Reading a nanobody interface with the Pam3 plug gp18 domain

The target is a cyanophage baseplate Pam3 plug gp18 domain-containing protein from Kingella, possibly just one domain of it. The site is an acidic patch of strands and neighbouring loops, which a nanobody meets with CDR2 and CDR3.

Target sequence: MLALTLADANDFVIEAELDGAEYALHFAWNDENSYWALGLENADGVMQFEGLRICPNVDILAGLRYLDVPQGVLFCDGEPDRMAFVDERAQMIYAGADDVFV

Starting nanobody: QVQLQESGGGLVQAGGSLRLSCAASGGTVSNYNMGWFRQAPGKEREFVAASTRLMGRTYYADSVRGRFTISRDNAKNTVYLEMNSLKPEDTAVYYCAATLDNVFLHNGGLKFDFWGQGTQVTVSS

The predicted pose of the binder on its target:
């Protein structure tokens, strides 16, 4: 399992290697509606999705695996308010396809 | 621990070109996210350019976009900053920086861990 390192900013990008492939994860805080929006960009620079609301404790990639996205489970552990990542009250976690033990 | 040494600074006429080099030792540049920053007298250090380790992306401050190019030569363990169409406002001490952190901001707000000593660039009108 991998915990993603996040920034104290309203808008940032994370580059991560997930299951041997490279992705850019775009995080943007929607101040009007108080949520984090997620976008995912593949290694070729092609956005697979964007503007996805991050909800706590769900498989964020559910229903999106027909796109060029990681095949494991990406989820937010904790309530993702604006400061939750900085304050370590929430974490973005990736469980790789080989980390699933069921 | 990686150590960084800048070179290639100097005096150049406005409209001219200059290439800065950042030689690394004690570490391999391909393992780091690399950046260039600059600081003019009496001003805060500002972001110039970055090159990411994983996806090979480049980011530039708006003030230099289209004029400056960051690149790597892994065989020489060196990072470059090509500076074209130089202006007097580009006059500053230029610093090379490195980090293992993979979080990036368009405005260069990412914290860099390792820094060079700097090289002076002076652009005369």
């Amino acid at each position: 399992m991998l915990a993603l390192t996040l920034a104290d900013a309203n808008d940032f990008v994370i580059e991560a290697e997930l299951d041997g492939a490279e992705y850019a994860l775009h995080f943007a805080w929607n101040d009007e509606n108080s949520y984090w929006a997620l976008g995912l960009e593949n290694a070729d620079g092609v956005m697979q999705f964007e503007g996805l609301r991050i909800c706590p404790n769900v498989d964020i990639l559910a229903g999106l695996r027909y796109l060029d996205v990681p095949q494991g489970v990406l989820f937010c552990d904790g309530e993702p308010d604006r400061m939750a990542f900085v304050d370590e009250r929430a974490q973005m976690i990736y469980a790789g396809a080989d980390d699933v033990f069921v | 621990q990686v150590q960084l040494q800048e070179s290639g600074g100097g005096l150049v006429q406005a409209g001219g070109s200059l290439r800065l080099s950042c030689a690394a030792s004690g570490g391999t540049v391909s393992n780091y996210n690399m950046g260039w920053f600059r600081q003019a007298p009496g001003k805060e250090r500002e972001f110039v350019a970055a090159s990411t380790r994983l996806m090979g992306r480049t980011y530039y401050a708006d003030s230099v976009r289209g004029r400056f190019t960051i690149s790597r030569d892994n065989a020489k363990n060196t990072v470059y900053l090509e500076m074209n169409s130089l202006k007097p406002e580009d006059t500053a001490v230029y610093y090379c920086a490195a980090t293992l952190d993979n979080v990036f901001l368009h405005n260069g707000g990412l914290k860099f861990d390792f820094w060079g000593q700097g090289t002076q660039v002076t652009v005369s009108s």

Numbering runs sequentially along each chain, without an antibody scheme. All structures and outcomes here are computed predictions, untested by experiment. Replacements are always in the binder, and each design is built on and compared with the reference, the best design so far.

Q: Binder N102 in CDR3 lies against target E15 and shares a backbone hydrogen bond with it. What does N102D do?

A: The design is predicted to bind better and becomes the reference. D102 keeps the backbone bond. The contacts do not explain why an acid helps beside a glutamate.

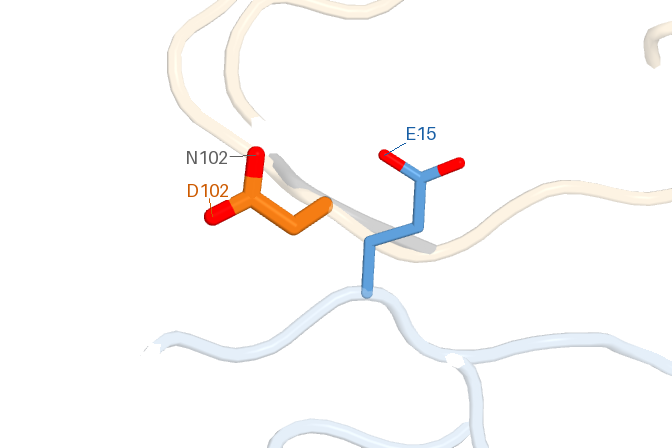
N102D beside target E15, with the old side chain gray, the new one orange and target residues blue. Each close-up shows one of several predicted models, with close polar atoms joined by dashes; the text follows the consensus of the predictions, so the two can differ.

Q: In CDR2, T52 touches and hydrogen-bonds to target E15, while R57 forms a salt bridge with target E41. How does T52S/R57K fare?

A: The calculation favors it, and both replacements carry forward. The hydrogen bond and salt bridge survive, and binder Y59 now meets target V13 and hydrogen-bonds to E15, although binder M55 leaves target A43. Smaller side chains may let the loop settle differently, but this design cannot apportion the credit.

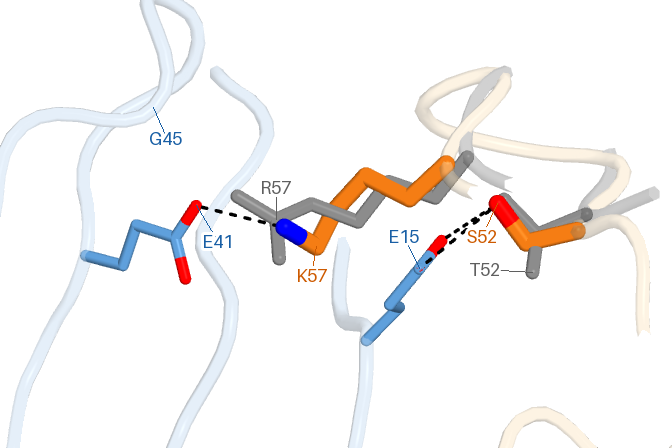
T52S/R57K with target E15, E41 and G45.

Q: F104 pairs its backbone with target V13 and rests against E15. What follows from F104M?

A: Predicted binding is worse. M104 retains the backbone bond but loses the E15 contact, suggesting that the flexible chain fits less well than the ring.

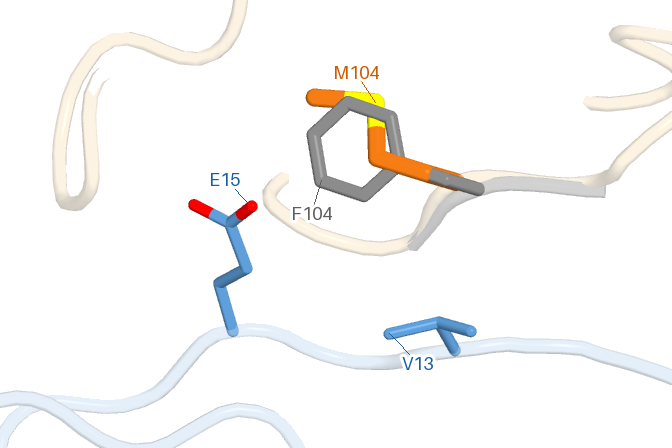
F104M with target V13 and E15.

Q: D102 touches target E15 and bonds to its backbone, whereas L110 has no steady target contact. What about D102N/L110I?

A: This pair is disfavored by the calculation. N102 makes the same contacts, and I110 stays off the target. The result agrees with the earlier preference for aspartate, though L110I may contribute.

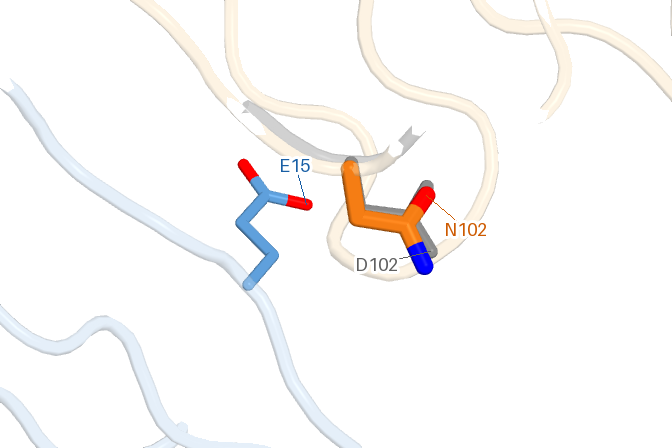
D102N beside target E15.

Q: Y59 lies against target V13 and hydrogen-bonds to E15. How does Y59N compare?

A: It is predicted to bind worse. N59 makes no lasting target contact, and binder M55 trades target E22 for A43. Asparagine is probably too short to reach the partners of tyrosine's ring and hydroxyl.

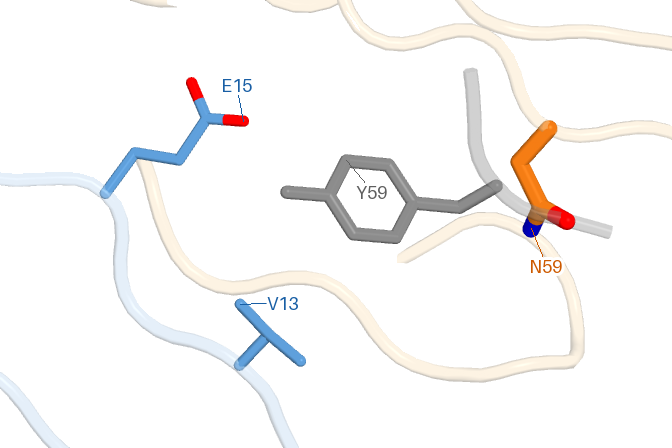
Y59N with target V13 and E15.

Q: F104Y adds a hydroxyl to the ring that rests on target E15, at the position backbone-paired with V13. What is the effect?

A: The calculation disfavors it. Both interactions persist, so the contacts offer no explanation.

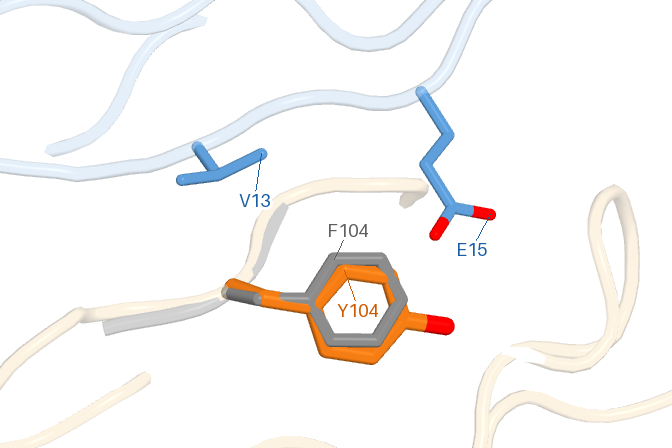
F104Y with target V13 and E15.

Q: K57 makes the salt bridge to target E41, and L110 has no steady partner on the target. What happens with K57Y/L110N?

A: The design is predicted to bind much worse. Y57 touches and hydrogen-bonds to E41 but cannot pair charges with it, and binder Y59 loses target V13. The missing salt bridge is a likely cause, although N110, still off the target, could disturb CDR3.

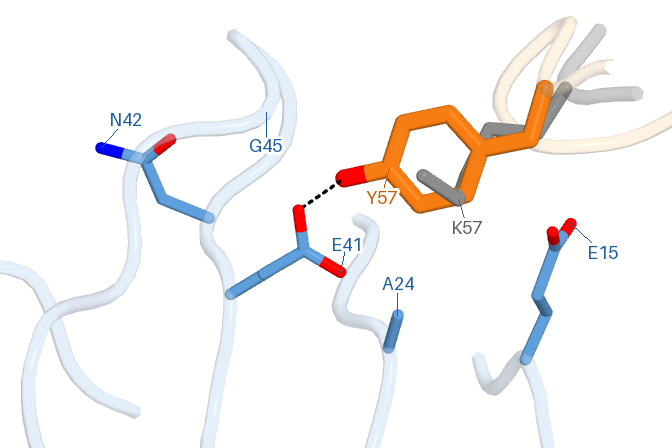
K57Y with target E15, A24, E41, N42 and G45.

Q: L54 covers target E15 and A16, and D102 touches E15 and bonds to its backbone. Where does L54D/D102L lead?

A: It is strongly disfavored by the calculation, and no reliable bound arrangement emerges. An acid at 54 may be repelled by the target's glutamates, but the preferred aspartate at 102 is gone too, so the blame cannot be divided.

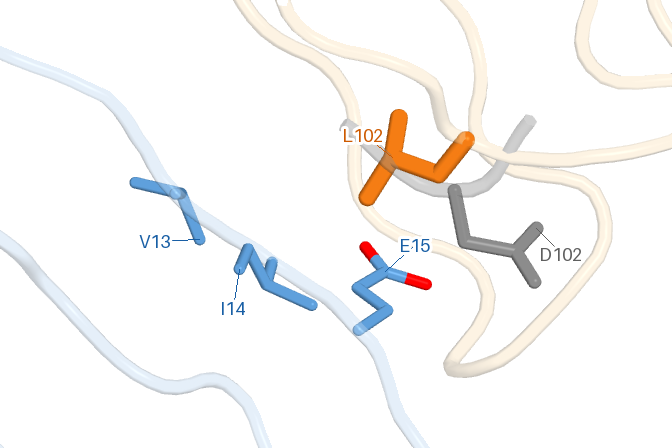
D102L laid onto the earlier design's pose, with target V13, I14 and E15.

Q: F104 contacts target E15 and bonds to the V13 backbone, while L110 makes no steady contact. How does F104P/L110I do?

A: Predicted binding is much worse. P104 lies against target L6, A7 and I14 instead, and I110 remains off the target. Both the V13 bond and binder D102's backbone bond to E15 disappear. Proline lacks a backbone NH and restricts the chain, which probably disrupts this strand-like pairing.

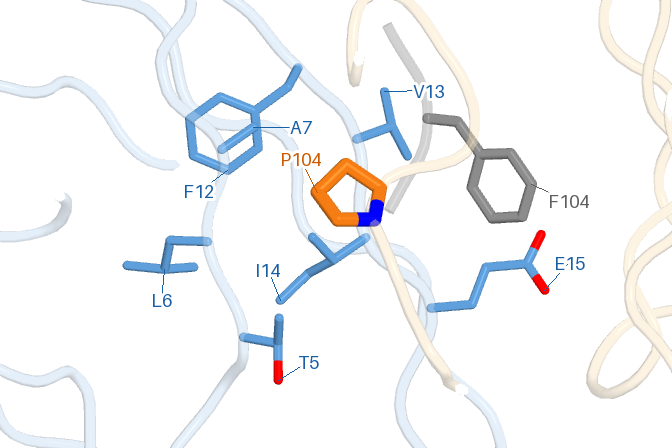
F104P with target T5, L6, A7 and F12 through E15.

Q: L54 sits against target E15 and A16. What does the larger side chain of L54Y bring?

A: The calculation strongly disfavors it. Y54 additionally reaches target E17 and E22, but binder M55 shifts from E22 toward E41 and A43, and binder Y59 loses V13. The ring may displace CDR2, so touching more of the target need not help.

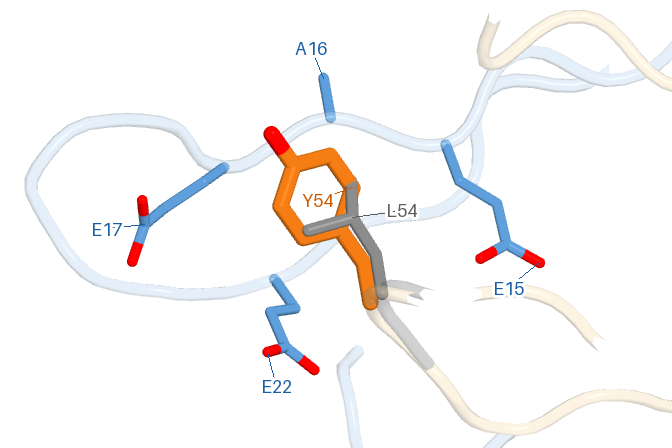
L54Y with target E15, A16, E17 and E22.

Q: F104I puts a branched aliphatic side chain where phenylalanine meets target E15 and pairs with V13. How does it fare?

A: It is predicted to bind worse. Both interactions remain, and binder H106 even gains contact with V13. With methionine and tyrosine also falling short, phenylalanine's particular shape may matter, though the contacts do not show how.

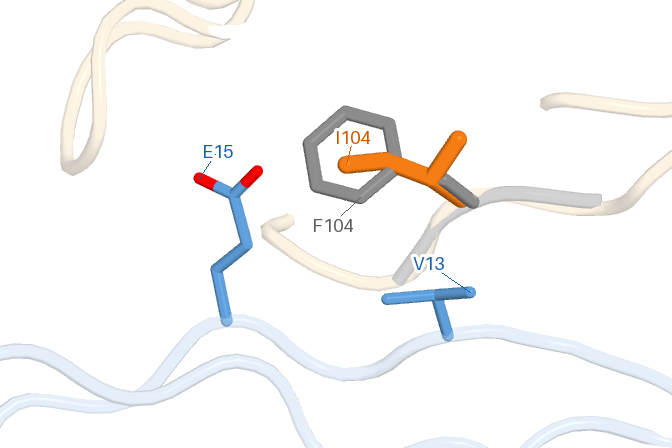
F104I with target V13 and E15.

Q: L105 rests on target F12, and H106 only grazes D11 and V13. What comes of L105P/H106R?

A: The design is favored by the calculation and becomes the reference. P105 merely brushes target A9, D11 and F12, but R106 lies against D11, forming a salt bridge and a backbone hydrogen bond. Arginine plausibly suits this acid while proline may steady the loop, but neither is tried alone.

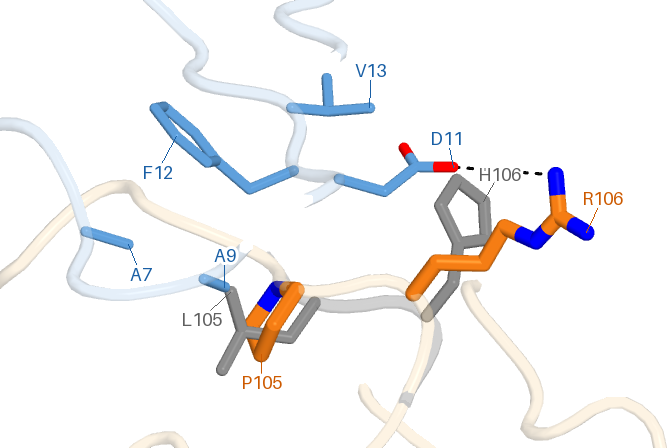
L105P/H106R with target A7, A9, D11, F12 and V13.

Q: S52 hydrogen-bonds to target E15. What happens when S52T restores the starting residue?

A: Predicted binding is worse. T52 keeps the bond and presses against E15, but binder L54 and M55 lose target E22, and binder Y59 loses V13. The extra methyl group seems to shift its neighbours, which supports a role for serine in the earlier T52S/R57K gain.

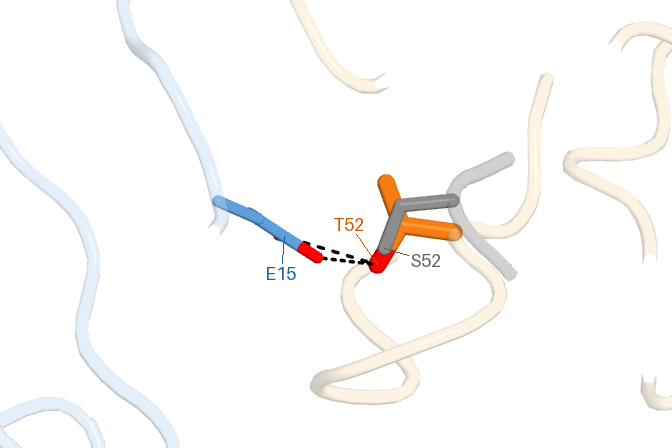
S52T beside target E15.

Q: S52 bonds to target E15, and V103 nestles among target T5, A7, F12 and I14. What about S52R/V103N?

A: This design is predicted to bind much worse, with no dependable placement on the target. Arginine may be too bulky where even threonine is disfavored, and asparagine may be too polar for a largely hydrophobic patch. Either could be responsible.

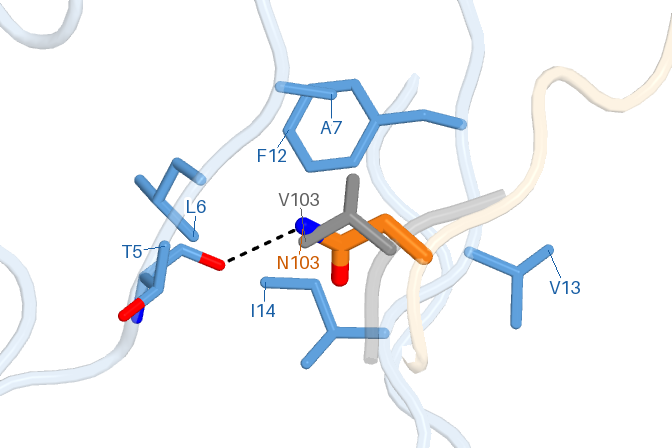
V103N with target T5, L6, A7, F12, V13 and I14.

Q: D101 has no steady target contact, while D102 touches target E15 and bonds to its backbone. How does D101S/D102N compare?

A: The calculation disfavors it. S101 stays off the target, and N102 keeps the same contacts. Asparagine at 102 again accompanies a loss, perhaps through an effect within the loop, although D101S may share the cost.

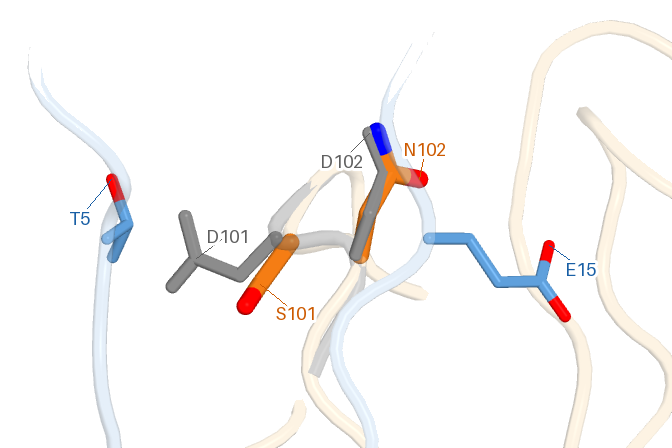
D101S/D102N with target T5 and E15.

Q: M55 spreads across target E15, E22, Y23 and A24, and both it and D102 hydrogen-bond to E15 through their backbones. What does M55N/D102N do?

A: It is predicted to bind much worse, and its position on the target is uncertain. Short, polar asparagine probably cannot cover methionine's surface. The other designs with D102N lose less, which points toward M55N without isolating it.

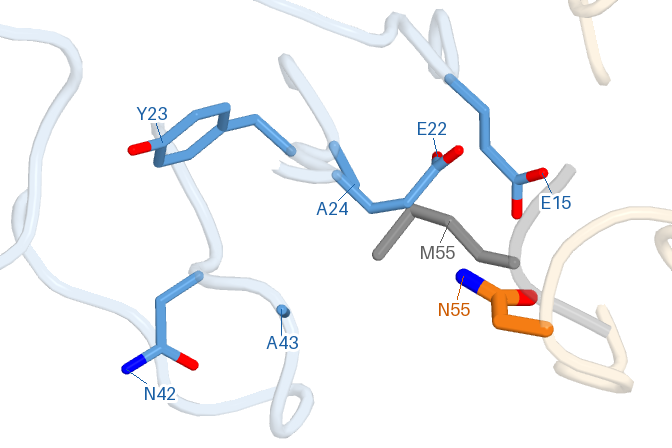
M55N with target E15, E22, Y23, A24, N42 and A43.

Q: L54 contacts target E15, A16 and E22, while Y59 touches V13 and bonds to E15. What is the result of L54T/Y59R?

A: The pair is strongly disfavored by the calculation and yields no trustworthy bound structure. Threonine offers less nonpolar surface and arginine lacks tyrosine's ring, so both may fit poorly, despite the added positive charge.

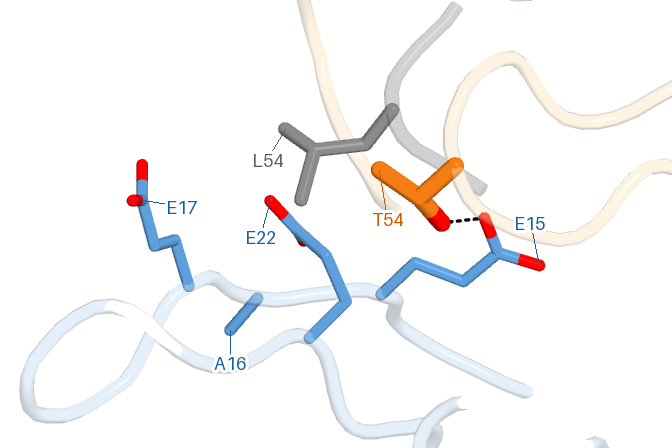
L54T with target E15, A16, E17 and E22.

The best design overall carries T52S/R57K/N102D/L105P/H106R. It is predicted to bind much better than the starting nanobody, with moderate confidence in the modelled interface.

Final sequence: QVQLQESGGGLVQAGGSLRLSCAASGGTVSNYNMGWFRQAPGKEREFVAASSRLMGKTYYADSVRGRFTISRDNAKNTVYLEMNSLKPEDTAVYYCAATLDDVFPRNGGLKFDFWGQGTQVTVSS

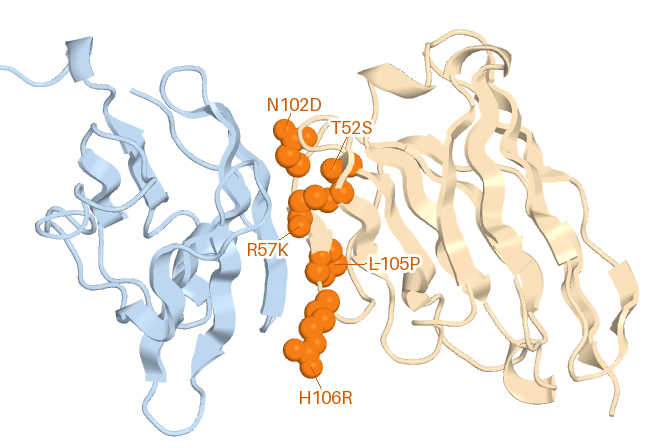
The final complex, with the target pale blue, the binder pale orange and side chains that differ from the start as orange spheres.

The predictions favor a binder whose CDR3 backbone pairs with target E15, V13 and D11 through positions 102, 104 and 106. Aspartate is preferred at 102 and phenylalanine at 104, while nonpolar V103 covers the patch around target F12 and I14. In CDR2, they favor a small hydroxyl side chain at 52 and tyrosine at 59 to hydrogen-bond to target E15, with leucine at 54 and methionine at 55 covering the adjacent surface. Positive side chains suit the places where they meet an acid: binder K57 at target E41, and binder R106, accompanied by P105, at target D11.

The calculation disfavors extra bulk at 52 or 54, asparagine at 59 and every replacement tried at 104. On the weaker evidence of paired replacements, it also argues against polar residues at 54, 55 or 103, loss of the charge at 57, and arginine at 52 or 59, however acidic the site.